Mutating a minibinder against a putative gamma-glutamylcyclotransferase

The target was a putative gamma-glutamylcyclotransferase from Methanococcales.

Target sequence: MNLFVYGELMKDDVLLRLINRIPKKKKGMIKGYEKFFDYSIGYYGVRKKEGSEVSGIILLDITEEELKVFDYFEDEGELYYRVKTKAYDEDGEEYEVFLYVRDL

Starting binder sequence: MSEEEAFREILRFLEEHREELIEIAKEVKRKKGETKPFGALYEALEELKRRHGIELLEDARLRKKLMFYFVVSGPRPGEGSDELARRIFEEIER

Predicted structure:
């Protein structure tokens, strides 16, 4: 499973503390979303926005157990919502990724 | 109340209810098969919130700050941990 990240989960220290490893990474982007700072929680989020894109990191080969830990960290179902989308690396290669959005 | 003051009050509450929080987390591990400290802690915080009706734990900004606090102070010994967070994780792991 792959995960596209754009905030705190880009940080190696955060990844090490959450899952005790640094996944293989690729620079990437997602389309149809915009990144914004959410003042109600004090962190970045993404939401759907036609014609926009977000740059970030594709984390490769995330396990189901690791994804569950990320769900806890993101307060999935309350603060963020995990969805599927497509991300593209610097070579234009397409990846199916999970993404934590602020809004559905 | 400032966000800093509100967060300090959450930490004080967690210290006052530390044994209860740990007992809930251990029960979550046993009953739900949670093997990760964050999973057990998260479920225990939700139960503690329910039992005590603490409005500060309903605040999205403070909840996110609390999750990050436990990440920074988390399971890696000697990594600049706050004593409260370290003791909670150590007890959950026992």
């Amino acid at each position: 499973m792959n995960l596209f990240v754009y905030g705190e989960l880009m940080k190696d220290d955060v990844l090490l503390r959450l899952i005790n490893r640094i996944p293989k990474k690729k620079k990437g982007m997602i389309k149809g979303y915009e990144k914004f700072f959410d003042y109600s929680i004090g962190y970045y989020g993404v939401r759907k926005k036609e014609g926009s894109e977000v740059s970030g990191i594709i984390l490769l080969d995330i396990t189901e157990e690791e994804l569950k830990v990320f769900d806890y960290f993101e307060d999935e179902g309350e603060l963020y919502y995990r969805v599927k989308t497509k991300a593209y690396d610097e070579d234009g290669e397409e990846y199916e990724v999970f993404l934590y959005v602020r809004d559905l | 109340m400032s966000e800093e003051e509100a967060f300090r009050e959450i930490l004080r509450f967690l210290e006052e209810h530390r044994e209860e929080l740990i007992e809930i987390a251990k029960e979550v591990k046993r009953k739900k098969g949670e093997t990760k400290p964050f999973g057990a802690l998260y479920e225990a915080l939700e139960e503690l919130k329910r039992r005590h009706g603490i409005e500060l734990l309903e605040d999205a900004r403070l909840r996110k700050k609390l999750m990050f606090y436990f990440v920074v102070s988390g399971p890696r010994p000697g990594e600049g941990s706050d004593e409260l967070a370290r003791r909670i994780f150590e007890e959950i792991e026992r």

All structures were modeled, and the effects on binding are estimates that no experiment has checked.

1. The first candidate added Glu34Gln in a loop and Arg63Pro in helix 3 to the starting binder, and its predicted binding was weaker. Glu34 had made no steady contact, whereas Arg63 had formed a salt bridge with target Asp75. The candidate could not be placed confidently on the target. Proline removes the charge and tends to break helices, so it was the likelier cause. The starting binder remained the template, meaning the best design so far, from which the next candidate was made.

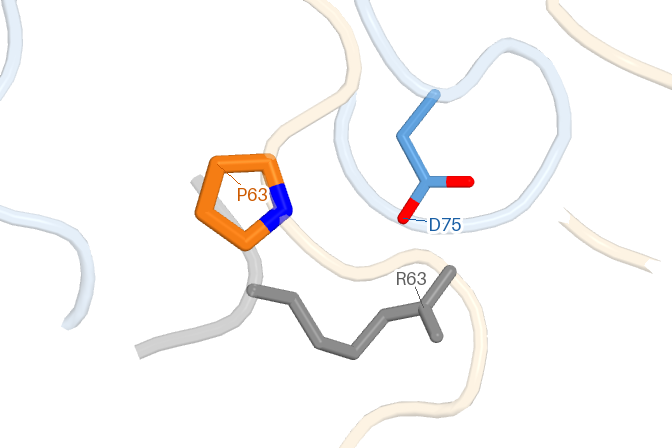
Arg63Pro laid onto the template's pose beside target Asp75, with the old side chain gray, the new one orange and the target blue. These views use one predicted model apiece and draw its polar contacts as dashes; a bond that most other predictions lack is treated as absent in the text.

2. Lys65Trp and Val71Gln, both in helix 3, were together predicted to be harmful. Lys65 had only grazed target Tyr43, but Val71 had nestled against target Val14, Leu18 and Phe73. No reliable binding pose emerged. A polar amide finds few hydrogen-bond partners in such an oily patch, which may explain the result, although the bulky tryptophan could also have contributed.

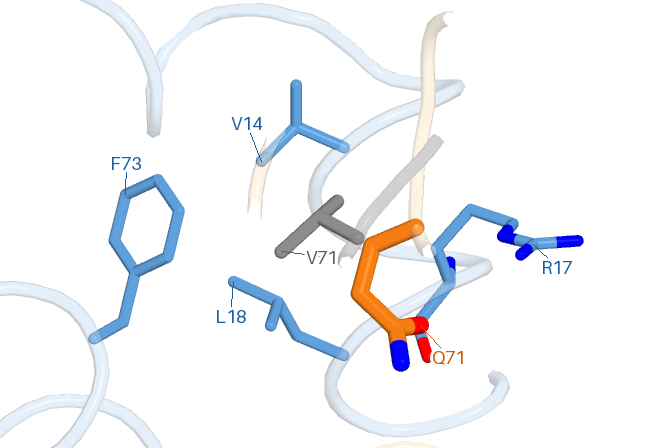
Val71Gln among target Val14, Arg17, Leu18 and Phe73.

3. With Gly39Ile in helix 2 and Pro75Lys in the loop after helix 3, predicted binding was stronger. Gly39 had hardly reached target Tyr72, while isoleucine lay against target Lys68, Val69 and Tyr72. Pro75 had brushed target Arg17, and Lys75 found no steady partner in this model. The added packing might have helped, but so might a more flexible, positively charged loop. Both mutations entered the template.

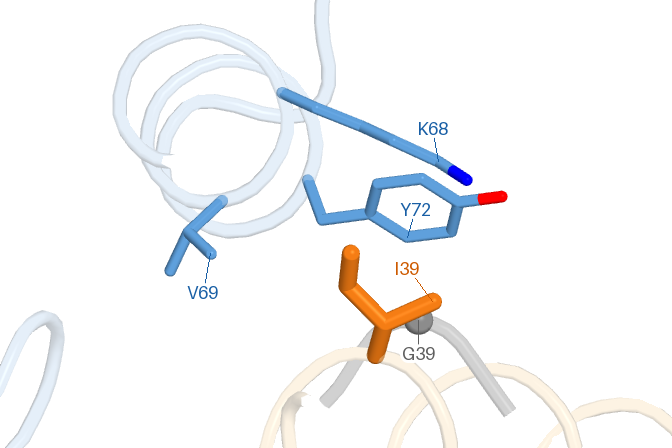
Gly39Ile facing target Lys68, Val69 and Tyr72.

4. Phe38Met in helix 2 and Arg63His in helix 3 made predicted binding much weaker. Phe38 had rested against target Leu18, Tyr72 and Phe73, and Arg63 had paired with target Asp75. The new pose was too uncertain to interpret. Methionine is hydrophobic but lacks a broad, rigid ring, and histidine is shorter than arginine and mostly uncharged, so the candidate may have loosened both anchors.

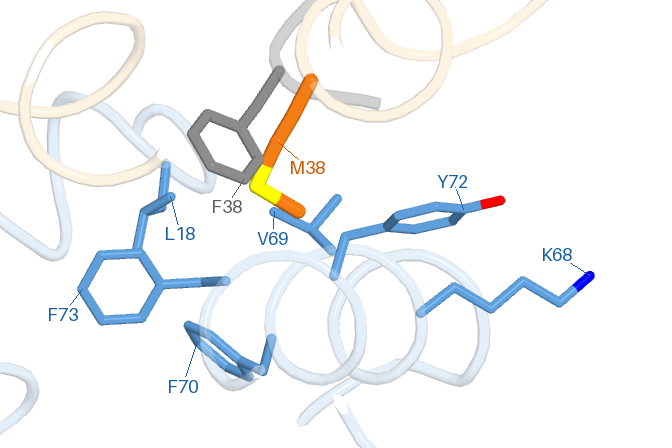
Phe38Met with target Leu18, Lys68, Val69, Phe70, Tyr72 and Phe73.

5. Lys29Met in helix 1, combined with the reversion Ile39Gly, was predicted to be helpful. Position 29 had no steady contact before or after. Glycine gave up the isoleucine's packing and only skimmed target Val69 and Tyr72. Nearby, binder Lys36 gained contact with target Ile19, binder Glu43 replaced Phe38 against target Tyr72, and binder Tyr42 lost its hydrogen bond to target Asp75. Removing the side chain may have let helix 2 settle differently, though an indirect effect of Met29 was also possible. The template now carried Met29 and Lys75, with glycine back at 39.

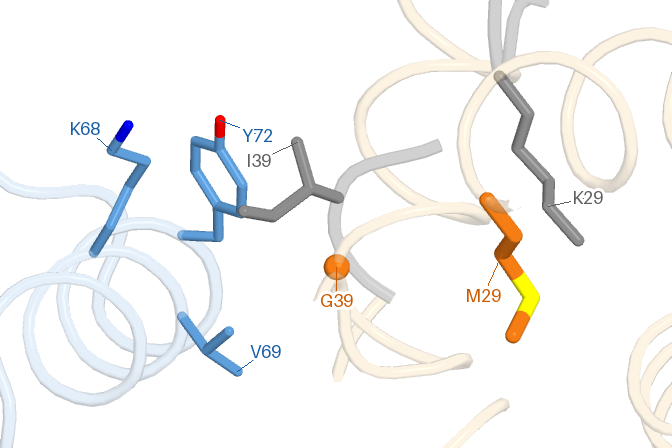
Ile39Gly and Lys29Met, shown with target Lys68, Val69 and Tyr72.

6. The helix 3 mutations Ala60Trp and Val71Leu were predicted to be very harmful as a pair. Ala60 had sat against target Glu78 and Leu79, and Val71 against target Val14, Arg17, Leu18 and Phe73. Modeling gave no trustworthy arrangement for the candidate. Both replacements were hydrophobic but larger, which suggested that at least one of these sites had little room to spare.

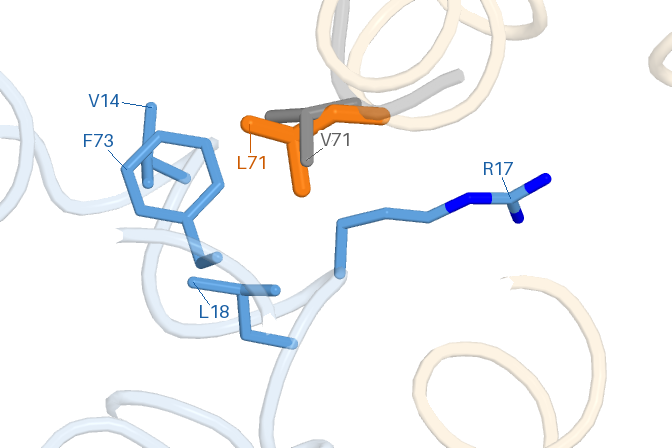
Val71Leu beside target Val14, Arg17, Leu18 and Phe73.

7. After Glu43Lys in helix 2 and Phe68Ile in helix 3, predicted binding was far weaker. Glu43 had leaned on target Tyr72 and hydrogen-bonded to it, whereas lysine did neither and brought a positive charge near target Lys68. Ile68 kept the phenylalanine's contacts with target Tyr43 and Phe73 but no longer reached target Glu8. Binder Thr35 gained a hydrogen bond to target Glu65, while binder Phe38, Ala60 and Glu93 lost contact with target Val69, Glu78 and Arg17, respectively. Charge repulsion and the missing aromatic ring were both plausible causes.

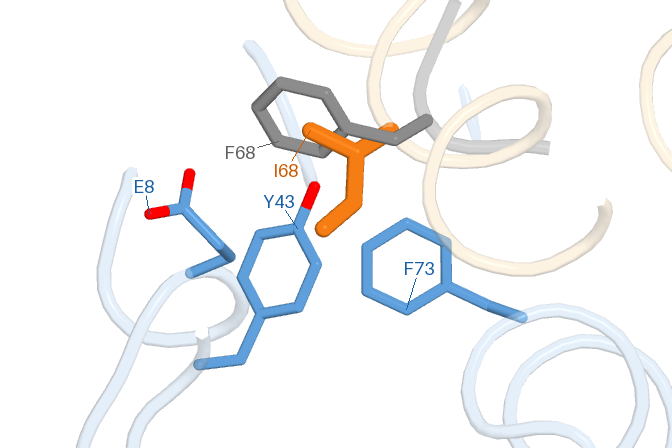
Phe68Ile with target Glu8, Tyr43 and Phe73.

8. Val71Ser and Ser73Gln, near the end of helix 3, weakened predicted binding. Ser71 touched only target Phe73, giving up the valine's contacts with target Val14, Arg17 and Leu18. Gln73 reached target Arg17, which Ser73 had not steadily done, but the backbone of binder Gly74 lost its hydrogen bond to that arginine. Binder Lys36 and Lys75 also lost their packing against target Ile19 and Asp13, respectively. As in candidate 2, a polar residue at 71 appeared to suit the hydrophobic patch poorly.

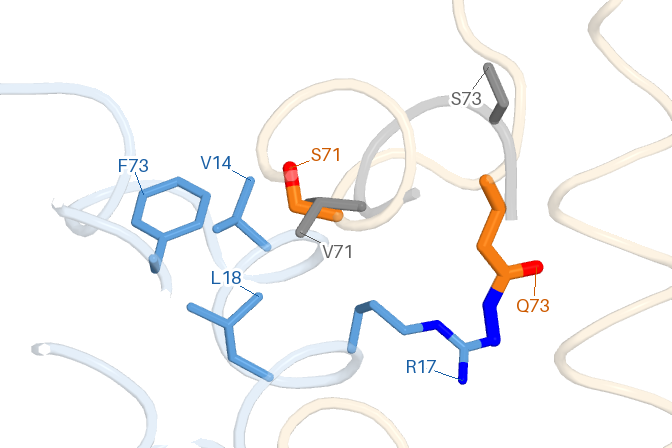
Val71Ser and Ser73Gln near target Val14, Arg17, Leu18 and Phe73.

9. The combination of Lys36Ser, in the loop before helix 2, and Tyr42Phe, within that helix, was predicted to be very harmful. Ser36 kept the lysine's contact with target Ile19 and added a hydrogen bond to the backbone of target Leu18. Phe42 stayed on target Tyr72 and also reached target Leu18 and Val69. Meanwhile, binder Phe38 left target Phe73, and binder Glu43 lost its hydrogen bond to target Tyr72. Without its hydroxyl, the ring at 42 may have shifted and disturbed its neighbors, but the contacts did not clearly explain so large a setback.

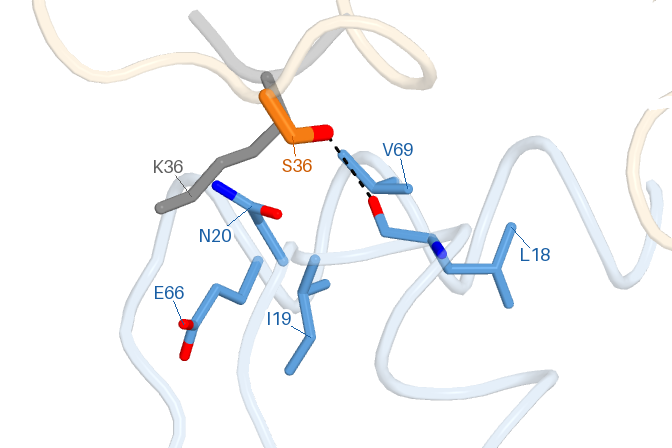
Lys36Ser with target Leu18, Ile19, Asn20, Glu66 and Val69.

10. Arg61Leu in helix 3 and Gly74Tyr in the following loop gave much weaker predicted binding. Arg61 had lain along target Ile41, and the Gly74 backbone had hydrogen-bonded to target Arg17. The candidate found no convincing position on the target. Glycine allows backbone angles that are difficult for other residues, so tyrosine may have distorted the loop. Losing a positive charge near an acidic stretch of the target could also have mattered.

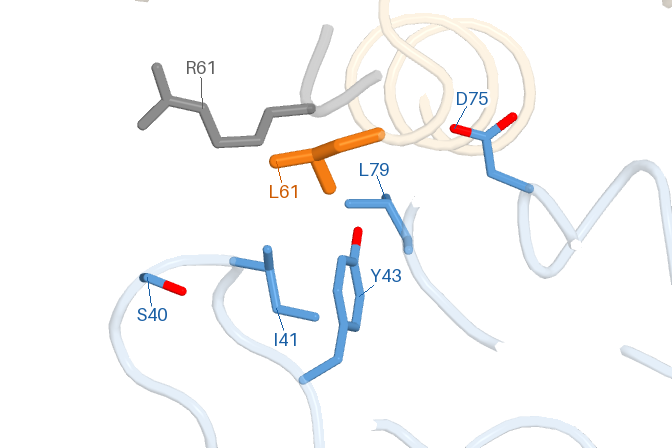
Arg61Leu laid onto the template's pose, with target Ser40, Ile41, Tyr43, Asp75 and Leu79.

11. Pairing Lys64Arg in helix 3 with the loop mutation Lys75Phe was predicted to be strongly harmful. Like the lysine, Arg64 lay against target Tyr43 and Leu79, hydrogen-bonded to the backbone of target Phe73 and formed a salt bridge with target Glu74. It also reached target Tyr80. Phe75 spread over target Asp13, Leu16 and Arg17 but could not keep the salt bridge that Lys75 made with Asp13 in this template, and binder Glu43 lost its packing against target Tyr72. The lost charge pair, or a poorer fit of arginine's wider tip, may have outweighed the extra contact.

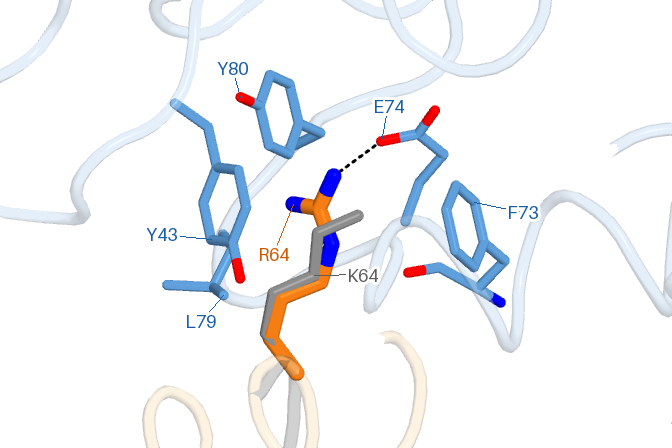
Lys64Arg among target Tyr43, Phe73, Glu74, Leu79 and Tyr80.

12. With Phe38Arg and Tyr42Phe on successive turns of helix 2, predicted binding was much weaker. Phe38 had covered target Leu18, Val69 and Phe73, and Tyr42 had rested on target Tyr72. The new contacts could not be established with confidence. Burying a charge among hydrophobic residues is usually costly, but Tyr42Phe had also been part of candidate 9, so the arginine could not take all the blame.

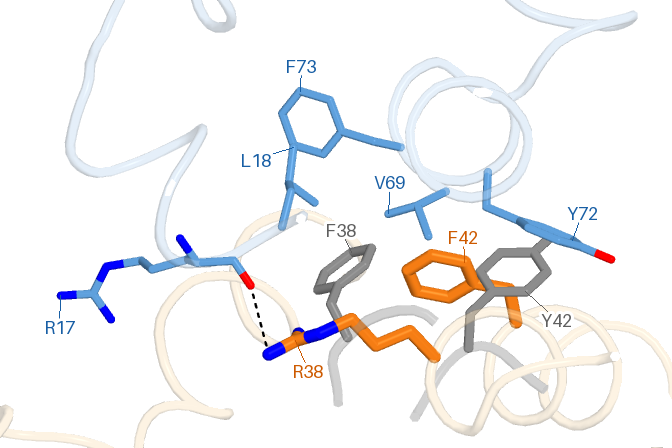
Phe38Arg and Tyr42Phe facing target Arg17, Leu18, Val69, Tyr72 and Phe73.

13. Gly39Trp in helix 2 and Lys65Tyr in helix 3 were jointly predicted to be very harmful. Gly39 had made only glancing contact with target Val69 and Tyr72, as had Lys65 with target Tyr43. No dependable model of the complex resulted. Light contact need not mean that there is a cavity to fill, and either large ring may have held its helix away from the target.

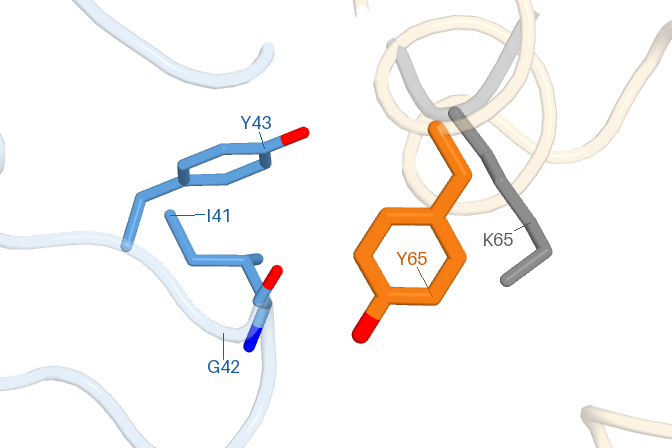
Lys65Tyr near target Ile41, Gly42 and Tyr43.

14. Lys64Ile in helix 3 and Lys75Glu in the loop beyond it sharply weakened predicted binding. Ile64 still touched target Tyr43 and Leu79, but without an amino group it lost the salt bridge to target Glu74 and the hydrogen bond to the backbone of target Phe73. Glu75 let go of target Asp13, as expected for like charges. Target Arg17 traded its hydrogen bond with the backbone of binder Gly74 for one with that of binder Phe70, and lost its salt bridge to binder Glu93. Together with candidate 11, this suggested that at least one of the lysines mattered greatly.

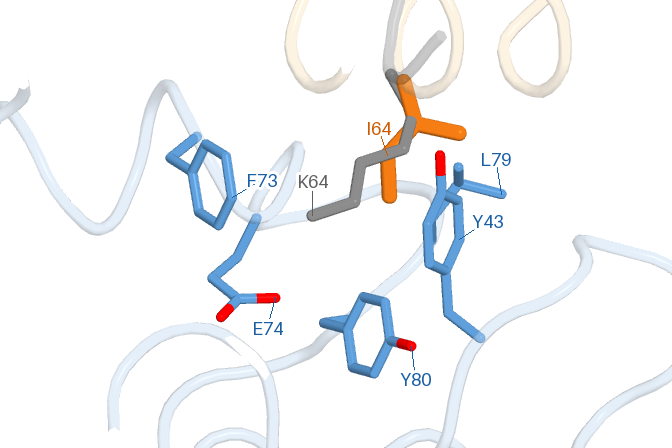
Lys64Ile among target Tyr43, Phe73, Glu74, Leu79 and Tyr80.

15. Gly39Ile returned alongside Phe89Tyr in helix 4, and predicted binding was weaker. Isoleucine again met target Lys68, Val69 and Tyr72, while Tyr89 kept the phenylalanine's contact with target Arg17 and added a hydrogen bond to its backbone. Binder Glu34 paired with target Lys68, and binder Phe38 and Tyr42 recovered the contacts lost in candidate 5. However, binder Lys36, Ala60 and Glu93 parted from target Ile19, Glu78 and Arg17, respectively. This exchange did not clearly explain the outcome, but the result hinted that Pro75Lys had been the useful mutation in candidate 3.

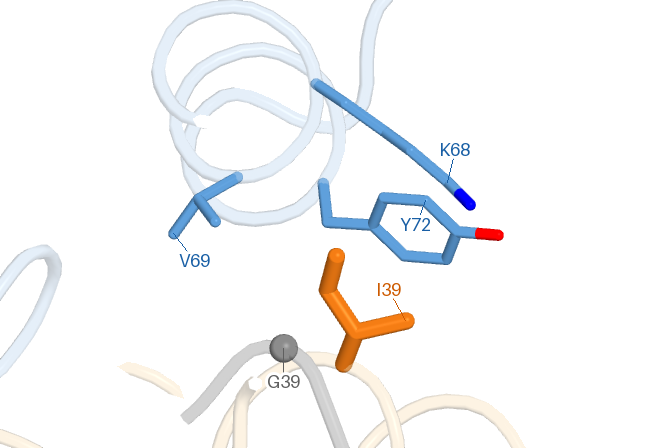
Gly39Ile beside target Lys68, Val69 and Tyr72.

16. Two loop mutations, Lys36Ser and Arg76Pro, were together predicted to be helpful. Ser36 again kept contact with target Ile19 and added a hydrogen bond to the backbone of target Leu18. Binder Thr35 now touched and hydrogen-bonded to target Glu65, although binder Glu43 came near that same negative charge and binder Phe38 left target Phe73. Neither residue at 76 made steady contact, so any benefit from proline was probably indirect, perhaps through a stiffer loop. Both mutations joined the template. Because candidate 9 had shared Lys36Ser, Tyr42Phe became the likelier cause of that earlier setback.

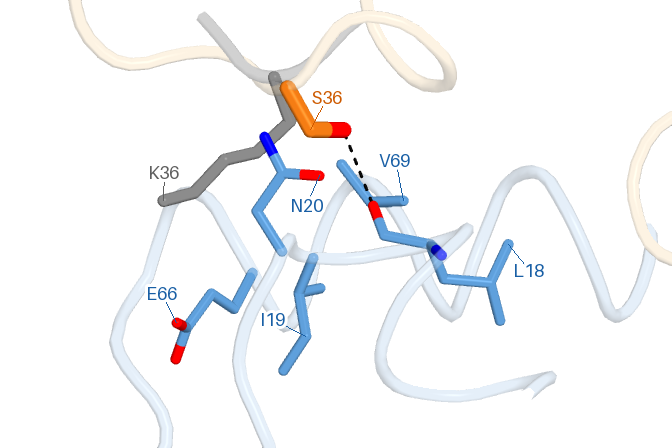
Lys36Ser near target Leu18, Ile19, Asn20, Glu66 and Val69.

17. For the loop mutation Thr35Arg with Phe38Tyr in helix 2, predicted binding was far weaker. Arg35 lost the threonine's hold on target Glu65 and found no steady replacement, and binder Ser36 slipped off target Ile19. Tyr38 stayed on target Leu18 and Val69 but exchanged target Arg17 for Phe73. Some like-charge pairs separated, and binder Glu43 gained a salt bridge with target Lys68. Those gains were presumably outweighed by the loosened loop or by a hydroxyl placed in hydrophobic surroundings.

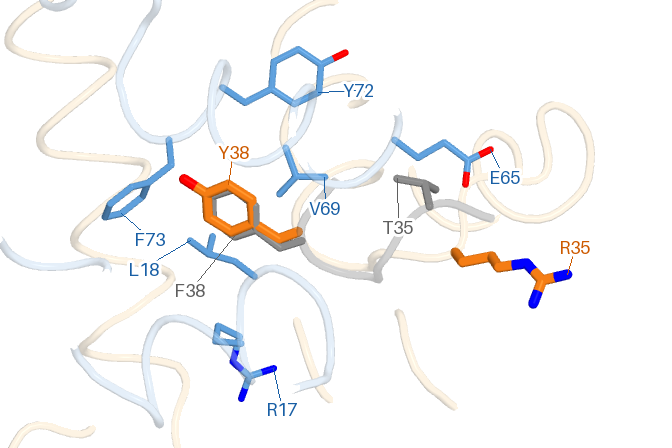
Phe38Tyr and Thr35Arg with target Arg17, Leu18, Glu65, Val69, Tyr72 and Phe73.

18. Tyr42Phe in helix 2 and Phe89Glu in helix 4 were predicted to be very harmful in combination. Tyr42 had lain against target Tyr72, and Phe89 against target Arg17. Glutamate might seem a natural partner for that arginine, but no credible pose was found. Removing the ring at 89 may have disturbed the binder's own packing as well as the interface, although every candidate carrying Tyr42Phe had fared similarly.

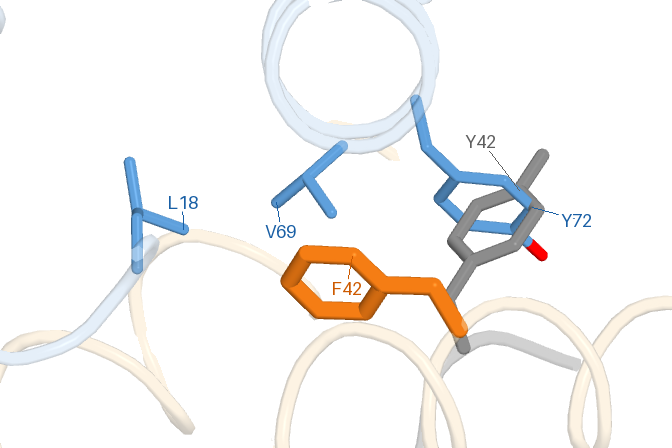
Tyr42Phe facing target Leu18, Val69 and Tyr72.

19. Phe38Tyr in helix 2, this time with Lys65Arg in helix 3, made predicted binding much weaker. Tyr38 kept the contacts with target Arg17, Leu18 and Val69 and added target Phe73, while Arg65, like the lysine, merely brushed target Tyr43. Binder Glu34 was also no longer near the like charge of target Glu65. These contacts did not explain the loss. The parallel with candidate 17 pointed to a cost of burying the tyrosine hydroxyl, though that mutation was never tested alone.

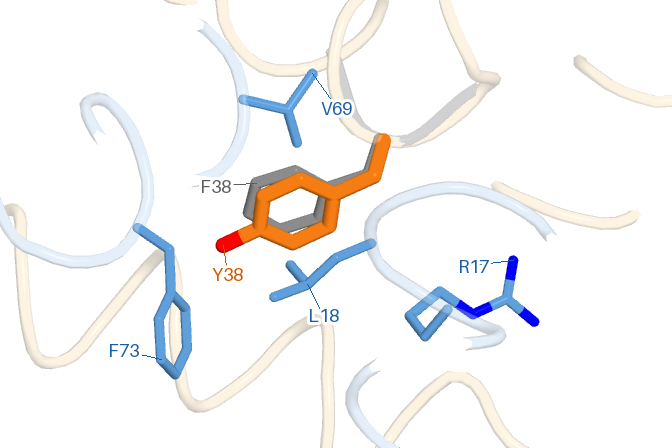
Phe38Tyr among target Arg17, Leu18, Val69 and Phe73.

The best design overall was candidate 16, which differed from the start by Lys29Met, Lys36Ser, Pro75Lys and Arg76Pro. Its predicted binding was much stronger than that of the starting binder, and its interface was modeled with confidence.

Final binder sequence: MSEEEAFREILRFLEEHREELIEIAKEVMRKKGETSPFGALYEALEELKRRHGIELLEDARLRKKLMFYFVVSGKPPGEGSDELARRIFEEIER

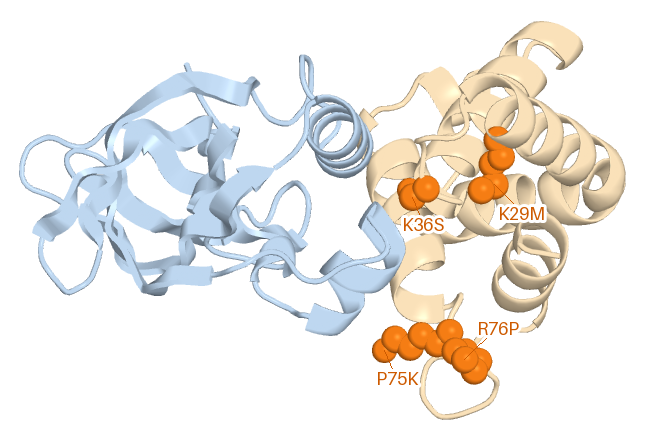
The whole final complex, with the target pale blue, the binder pale orange and the side chains that differ from the start as orange spheres.

Because mutations came in pairs, the preferences at single positions remained inferences. At the center of the interface, the predictions favored keeping the binder's original hydrophobic residues: Phe38 against target Leu18 and Val69, Phe68 against target Tyr43 and Phe73, and the compact Val71 against target Val14, Leu18 and Phe73. They also favored binder Tyr42, with its hydroxyl, and Glu43 beside target Tyr72, along with small residues at binder positions 39 and 60.

Around that center, the predictions favored positive side chains facing the target's acidic ones: binder Arg63 with target Asp75 and Glu78, Lys64 with target Glu74, and Lys75 with target Asp13. In the best design, binder Arg61 met target Ser40 and Ile41, while binder Phe89, Glu93 and the Gly74 backbone held target Arg17. Most of the retained changes lay in loops, where the favored combination was short hydrogen-bonding side chains at binder positions 35 and 36, reaching target Glu65 and the Leu18 backbone, and lysine followed by proline at 75 and 76.

The predictions went against candidates that put polar groups into the hydrophobic center, added large side chains at binder positions 39, 60, 71 or 74, or removed the salt bridges at 63, 64 or 75. Even conservative swaps such as Phe38Tyr, Tyr42Phe and Lys64Arg appeared only in candidates with much weaker predicted binding, so extra contacts alone were a poor guide to what this target favored.